# Engineering a nanobody against a YhcH/YjgK/YiaL family protein

The target is a YhcH/YjgK/YiaL family protein from Mucilaginibacter.

Target sequence: MKHLITYKNIMLVILLSLTTAGVSAQQQEITAKSAKTWVKDRVWANGLKLKLNSSTNNVEFAKQYAANKAAWDKAFEFLRERNLEQIEPGKYPLDGDNVYAMITEGPSKEPENALWESHQNYIDLQYVIKGKEKIGVAPIESLMITKPYDPEKDFANYSGDGKYFTATPDEFFLFFPSDGHRPNIKVDGYDKVKKLVIKIKEIK

Starting nanobody (VHH) sequence: QLQLVESGGGLVQAGGSLRLSCTASGSIFAAGWFRQGPGKEREFVAYINWSGGSTYYADSVKGRFTISRDNAKNTLYLQMNSLKSEDTAVYYCAAKSVGNLKKQVWGKGTRVTVSS

Computed backbone of the complex, before any changes:
């Protein structure tokens, strides 16, 4: 009787100590498959109906959203809730330097004046409120650097080629630091384009 | 480290042709030609993706200039036809190494002078 109770107590203590001694903080890995599923589920959207353009780096989106959910939710709230048709051009802070919006209205560029660009400190959310423009997308690794990264402006320029999309009010784009983008290209018949750019701080 | 050496620059009359070469000492991912005219900023001329061979040109040279590569010789070319006085510049090749895609390497340049 006493010896059997002693063995049961020792084995219970050993099992508890084994389960608690090996635990360490593990960073959950986001795969291309899990990121694609997460993007398709639209849990991040909180009722936003706009389509996300197919050029999106799903892995980067999932990582950045998880790292900075509050900032992303403010960006999507602005995109979802503001009367973008009536908003005036200007700069709109949403959360200090963490998230801010810029509204512009004006003509697009002829292709020869439209440059490839990237940013390192901020992610671009770009949305055409009214009109159409053409946007090129390519990994910066596949482009040639024409103007090196300027940390004061958070900006670099490139030349090369990529995949082109017609940006319309039905969808928005996300450009992460590894994404080169060539925005503001004129589409025939669209003399003036009203456009939203939201800057969301990149989490390193 | 990737090194690039240009050759083939010189004096040529307007309307003439010239072929530039750039030999690389390492594996290339993407490459291009740039130029700097008198009193001007350096500007893009042409691009080639090394494996797929896709090309892209500045508007000012489209239809006149052709970029190409020879994988066996590890050499980049720029064929310049119908040359104009505004094409006068120092021409540089640039490339990204397979081993470090975030670093762009430059050649020392070769001078092209187009006289009328």
């Amino acid at each position: 009787m006493k010896h059997l109770i002693t063995y049961k107590n020792i084995m219970l203590v050993i099992l508890l100590s084994l389960t608690t001694a090996g635990v360490s903080a593990q960073q959950q890995e986001i795969t291309a498959k899990s990121a694609k599923t997460w993007v398709k589920d639209r849990v991040w959207a909180n009722g936003l109906k706009l389509k996300l353009n197919s050029s999106t780096n799903n892995v980067e989106f999932a990582k950045q959203y998880a790292a900075n959910k509050a900032a992303w939710d403010k960006a999507f709230e602005f995109l979802r809730e503001r009367n973008l048709e009536q908003i005036e051009p200007g700069k709109y802070p949403l959360d200090g330097d963490n998230v801010y919006a810029m509204i512009t209205e004006g003509p697009s560029k002829e292709p020869e004046n439209a440059l490839w660009e990237s940013h390192q400190n901020y992610i671009d959310l770009q949305y055409v409120i009214k009109g159409k423009e053409k946007i090129g997308v390519a990994p910066i690794e596949s482009l040639m650097i024409t103007k090196p990264y300027d940390p004061e402006k958070d900006f670099a320029n490139y030349s090369g080629d990529g995949k082109y999309f017609t940006a319309t009010p039905d969808e928005f784009f996300l450009f992460f630091p590894s994404d080169g983008h060539r925005p503001n290209i004129k589409v025939d018949g669209y003399d003036k384009v009203k456009k939203l750019v939201i800057k969301i701080k990149e989490i390193k | 480290q990737l090194q690039l050496v240009e050759s083939g620059g010189g004096l040529v009359q307007a309307g003439g042709s010239l072929r530039l070469s750039c030999t690389a000492s390492g594996s290339i991912f993407a490459a291009g030609w740039f130029r700097q005219g008198p009193g001007k900023e350096r500007e893009f001329v042409a691009y080639i993706n090394w494996s797929g061979g896709s090309t892209y040109y500045a508007d000012s040279v489209k239809g006149r200039f052709t970029i190409s590569r020879d994988n066996a010789k590890n050499t980049l070319y720029l064929q310049m036809n119908s040359l104009k006085s505004e094409d006068t510049a120092v021409y540089y090749c640039a490339a990204k190494s397979v081993g470090n895609l975030k670093k762009q390497v430059w050649g020392k340049g070769t001078r092209v002078t187009v006289s009328s």

All structures and binding effects described here are computed, not measured.

## A31->V

The first candidate enlarges binder A31, which only grazes target M144 (numbering is sequential along each chain). Here is the call for A31->V: predicted binding is down relative to the parent, the best design so far. Valine also only grazes M144, so its extra bulk appears to buy no useful packing. Alanine stays.

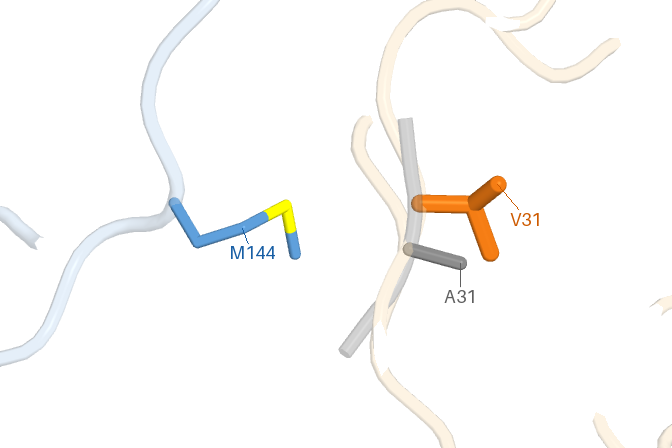
A31->V beside target M144, with the old side chain gray, the new one orange and target residues blue. The close-ups each come from a single predicted structure, whose polar contacts are dashed; the text counts only contacts that most of the models share.

## Y56->E

Binder Y56 rests against target loop residues G160 and D161. Replacing it with glutamate improves predicted target engagement relative to the parent.

E56 packs against target S159 and hydrogen-bonds to it and to the G160 backbone. Elsewhere, binder A30 settles against target M144, binder S54 bonds to target D161, and binder D59 no longer lies near the like-charged target E112. These gains probably outweigh a lost hydrogen bond from binder K96 to the target I140 backbone. Y56->E is carried forward.

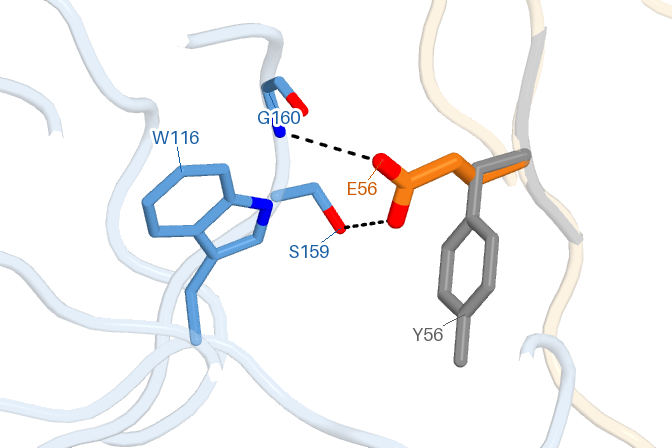
Y56->E with target W116, S159 and G160, the old binder superimposed on the new pose.

## E56->K

This replacement reverses the charge of binder E56, which hydrogen-bonds to target S159 and the G160 backbone. On this prediction, E56->K would make binding weaker. Lysine loses those bonds and brings its positive charge near target R182, a likely source of repulsion. Binder K96 regains its bond to the target I140 backbone, evidently without making up the difference. The parent keeps E56.

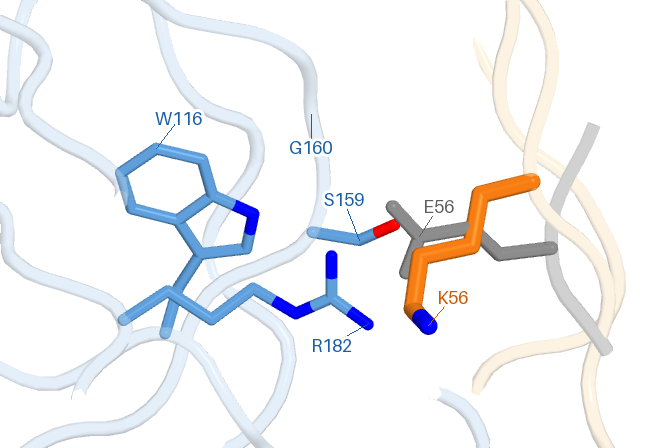
E56->K among target W116, S159, G160 and R182.

## A30->N

Binder A30 lies against target M144, and this candidate exchanges its methyl group for an amide-bearing side chain. The call for A30->N is that predicted binding is sharply down. The nanobody can no longer be placed reliably, so its contacts are uncertain. A polar amide may be costly to bury against methionine without a good hydrogen-bond partner. The parent is unchanged.

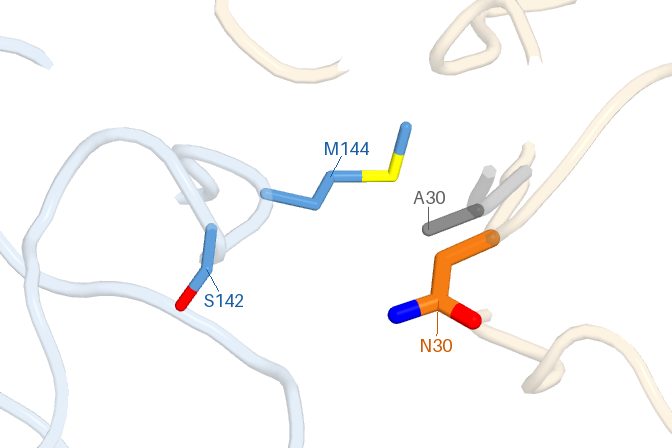
A30->N near target S142 and M144.

## Y47->H

The ring of binder Y47 covers target M144, S159 and G160. With histidine in its place, modelled engagement is reduced. H47 touches the same residues and adds a hydrogen bond to S159, but binder E56 loses its own bond to that serine, and binder S54 loses its bond to target D161. The smaller, more polar ring seems to disturb more than it adds, and Y47 remains.

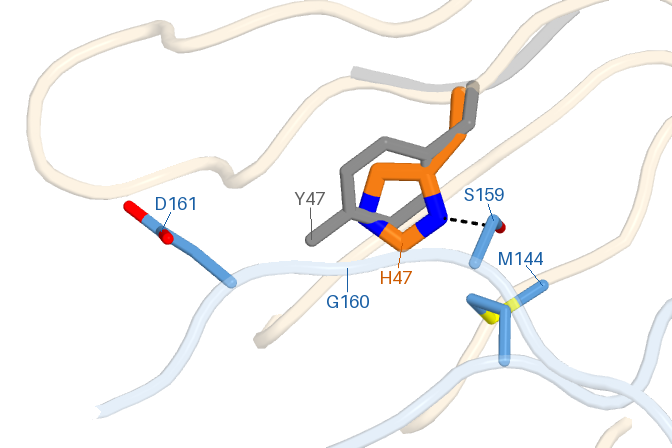
Y47->H with target M144, S159, G160 and D161.

## Q104->Y

Binder Q104 leans on target M144 and hydrogen-bonds to the backbone of I145, both in a strand. On this prediction, Q104->Y would make binding much weaker. No dependable arrangement of the complex emerges. A rigid aromatic ring probably cannot reproduce the way glutamine's flexible side chain meets the backbone. The replacement is dropped.

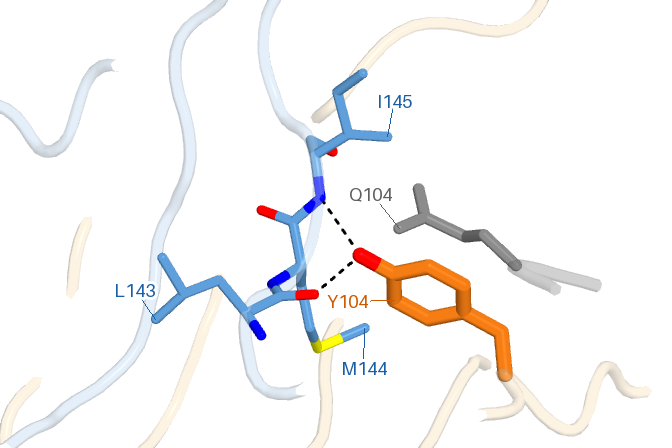
Q104->Y alongside target L143, M144 and I145.

## Y47->L

This candidate puts leucine in place of binder Y47, the ring against target M144, S159 and G160. Here is the call for Y47->L: computed binding is far down. The model offers no trustworthy placement from which to read contacts. Since both histidine and leucine fall short, the position may need tyrosine's broad, flat surface, with hydrophobicity alone being insufficient. Tyrosine is retained.

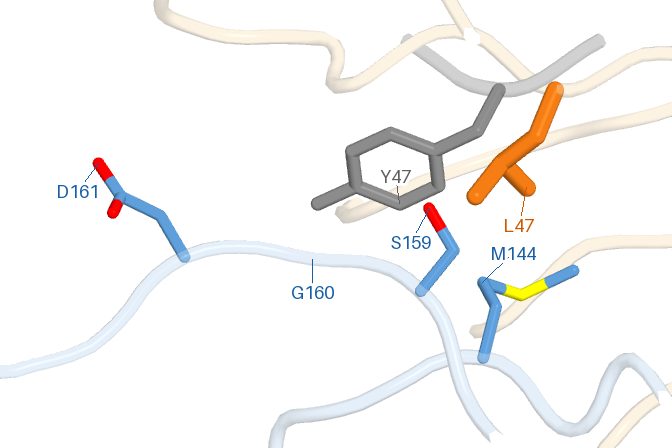
Y47->L near target M144, S159, G160 and D161.

## A31->W

Binder A31, in marginal contact with target M144, now becomes tryptophan. Predicted engagement is greatly reduced relative to the parent. Even this large ring hardly meets M144. Binder F34 gains packing on that methionine while binder A30 loses it, and binder E56 loses its bond to the target G160 backbone. Taken with the valine result, this suggests that bulk here unsettles the fit without adding contact of its own. A31 stays.

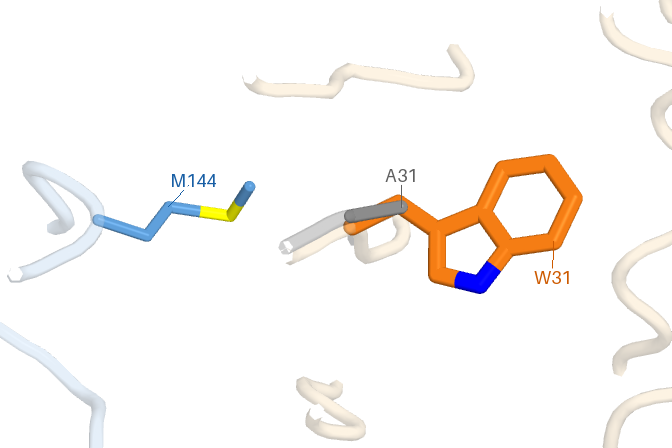
A31->W beside target M144.

## L101->R

In the parent, binder L101 only brushes target E141, a helix residue. On this prediction, L101->R would make binding stronger. R101 has just slight contact with target E141 and S142, so direct contacts do not explain the gain. Attraction to the nearby glutamate is plausible, and arginine tolerates exposure to water better than leucine does. The parent now carries Y56->E/L101->R.

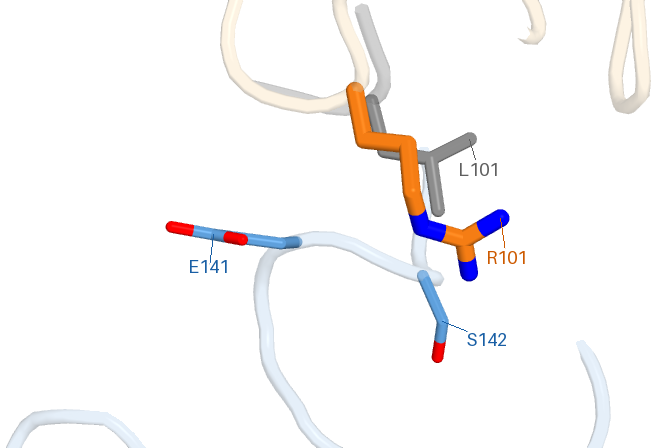
L101->R near target E141 and S142.

## A30->I

Binder A30 makes only light contact with target M144 in this parent. The call for A30->I is that predicted binding is up.

I30 packs across target S142, L143 and M144. Binder K96 recovers its hydrogen bond to the target I140 backbone, although binder E56 no longer packs against target S159. Isoleucine probably fills space that alanine leaves open. Asparagine is similar in size, so its result in an earlier parent suggests that the added bulk must be nonpolar. A30->I joins the parent.

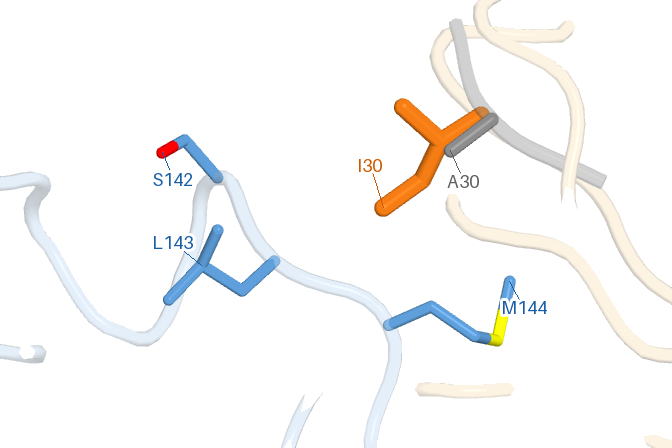
A30->I with target S142, L143 and M144.

## E56->K in the parent carrying I30 and R101

Binder E56 now only skims target G160, so the charge reversal is repeated in a different setting. Its predicted effect is again reduced engagement. K56 lies against target D161, an apparently suitable partner, and the contacts therefore do not explain the loss. The wider electrostatic surroundings, including target R182, may still favor an acidic side chain. E56 is kept.

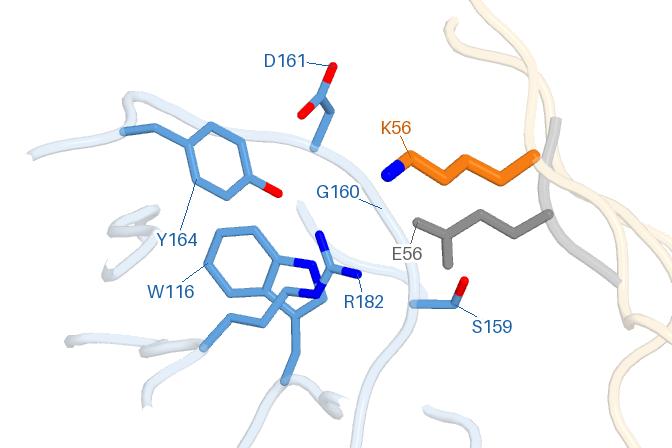
E56->K among target W116, S159, G160, D161, Y164 and R182.

## G32->L

Binder G32 has no side chain and scarcely reaches target M144. On this prediction, G32->L would make binding much weaker. L32 and binder K96 both gain packing against M144, but binder F34 loses its place there, and binder R101 loses the packing it has on target E141 in this parent. Leucine seems to compete for a surface that is already well covered. Glycine remains.

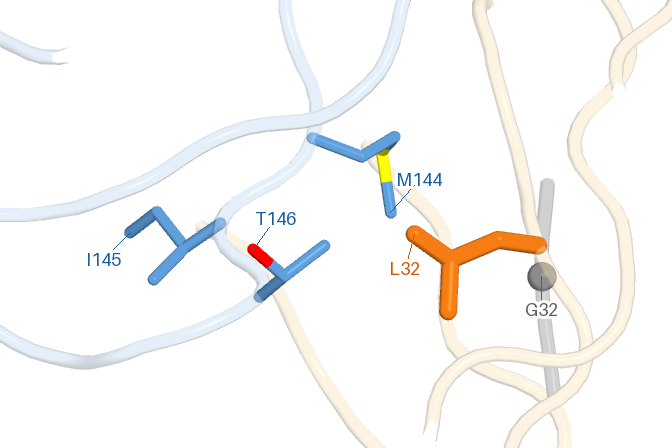
G32->L alongside target M144, I145 and T146.

## K102->E

Binder K102 sits against target E141, and this candidate reverses the lysine's charge. Here is the call for K102->E: predicted binding is essentially flat. E102 has no persistent contact with the target, while binder F29 gains packing on target E141. Either the lysine contributes little or the new phenylalanine contact offsets its loss. With no clear gain, the parent keeps K102.

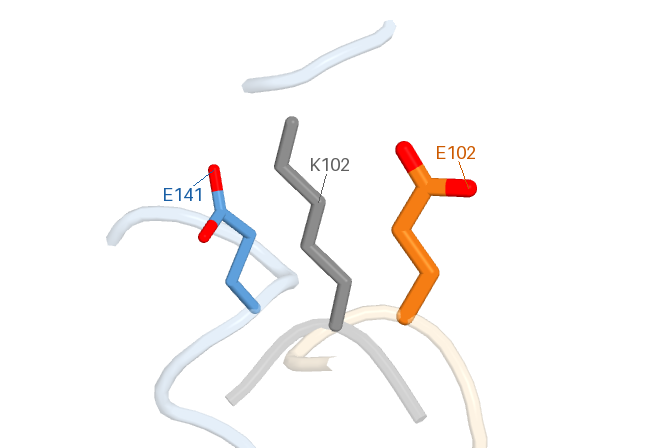
K102->E near target E141.

## Q104->V

Binder Q104 now lies along target M144 and I145, still hydrogen-bonded to the I145 backbone. With valine substituted, computed engagement is greatly reduced. The binding geometry becomes too uncertain to interpret, but valine is short and its side chain cannot form hydrogen bonds. Together with the tyrosine result, this points to a need for glutamine's particular reach and amide group. Q104 stays.

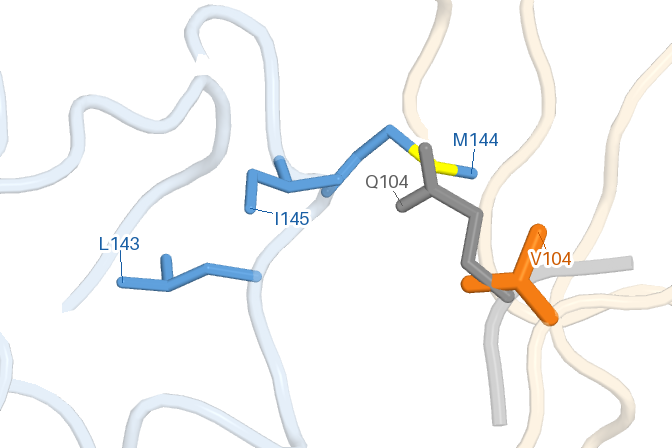
Q104->V with target L143, M144 and I145.

## K96->I

Binder K96 hydrogen-bonds to the backbone of target I140, E141 and L143, where a short helix gives way to a loop. On this prediction, K96->I would make binding far weaker. The candidate finds no reliable position on the target. Lysine's ammonium group probably caps the carbonyl oxygens exposed at the end of the helix, which a hydrocarbon side chain cannot do. K96 is retained.

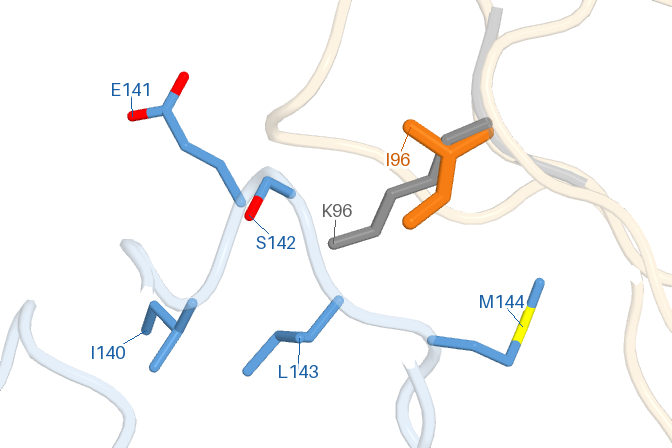
K96->I superimposed on the parent's pose, with target I140, E141, S142, L143 and M144.

## A94->Y

Binder A94 lies just within reach of target M144. The call for A94->Y is that predicted binding is steeply down. The complex is not modelled with enough certainty to assign contacts. A large ring here may crowd the space that M144 occupies or displace neighboring binder side chains. The parent stands.

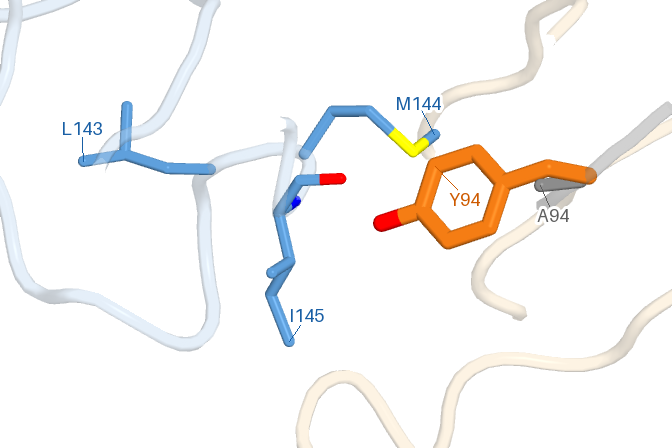
A94->Y superimposed on the parent's pose, with target L143, M144 and I145.

## A30->I/Y56->E/L101->R

The best design overall carries A30->I/Y56->E/L101->R. Its interface is modelled with confidence, and it is predicted to bind far better than the starting nanobody.

Final sequence: QLQLVESGGGLVQAGGSLRLSCTASGSIFIAGWFRQGPGKEREFVAYINWSGGSTEYADSVKGRFTISRDNAKNTLYLQMNSLKSEDTAVYYCAAKSVGNRKKQVWGKGTRVTVSS

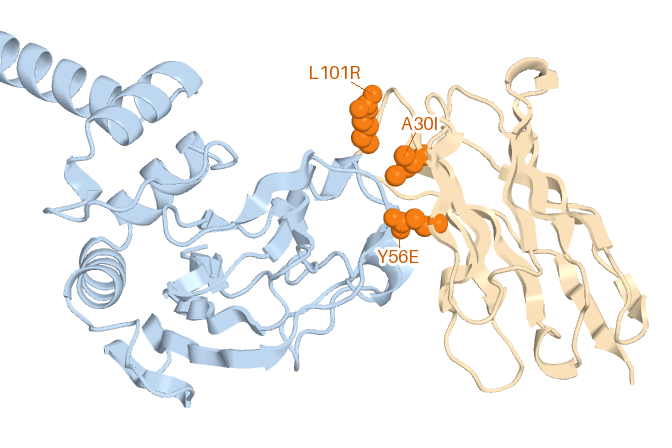
The whole final complex, with the target pale blue, the binder pale orange and the side chains of A30->I/Y56->E/L101->R as orange spheres.

## What the target wants from a binder

The predictions favor a binder that surrounds target M144 and hydrogen-bonds to the backbone on either side of it. Binder I30, F34, Y47 and Q104 supply the packing around this methionine, while binder F29 and F44 extend the interface to target S142 and S159, respectively. Among the side chains tried, position 30 prefers nonpolar isoleucine and position 47 the broad ring of tyrosine. The backbone bonds call for lysine at binder position 96 and glutamine at 104.

Charge preferences depend on the site. Glutamate is favored over tyrosine and lysine at binder position 56, although its initial hydrogen bonds do not persist in the final model. Near target E141, arginine is favored over leucine at binder position 101, whereas position 102 accepts either charge.

The predictions argue against enlarging binder A31, G32 or A94, placing a polar amide at position 30, shrinking Y47, or giving up the backbone bonds of K96 and Q104. A small residue that hardly touches M144 does not necessarily mark a cavity: of the four such positions enlarged, only position 30 rewards the added bulk.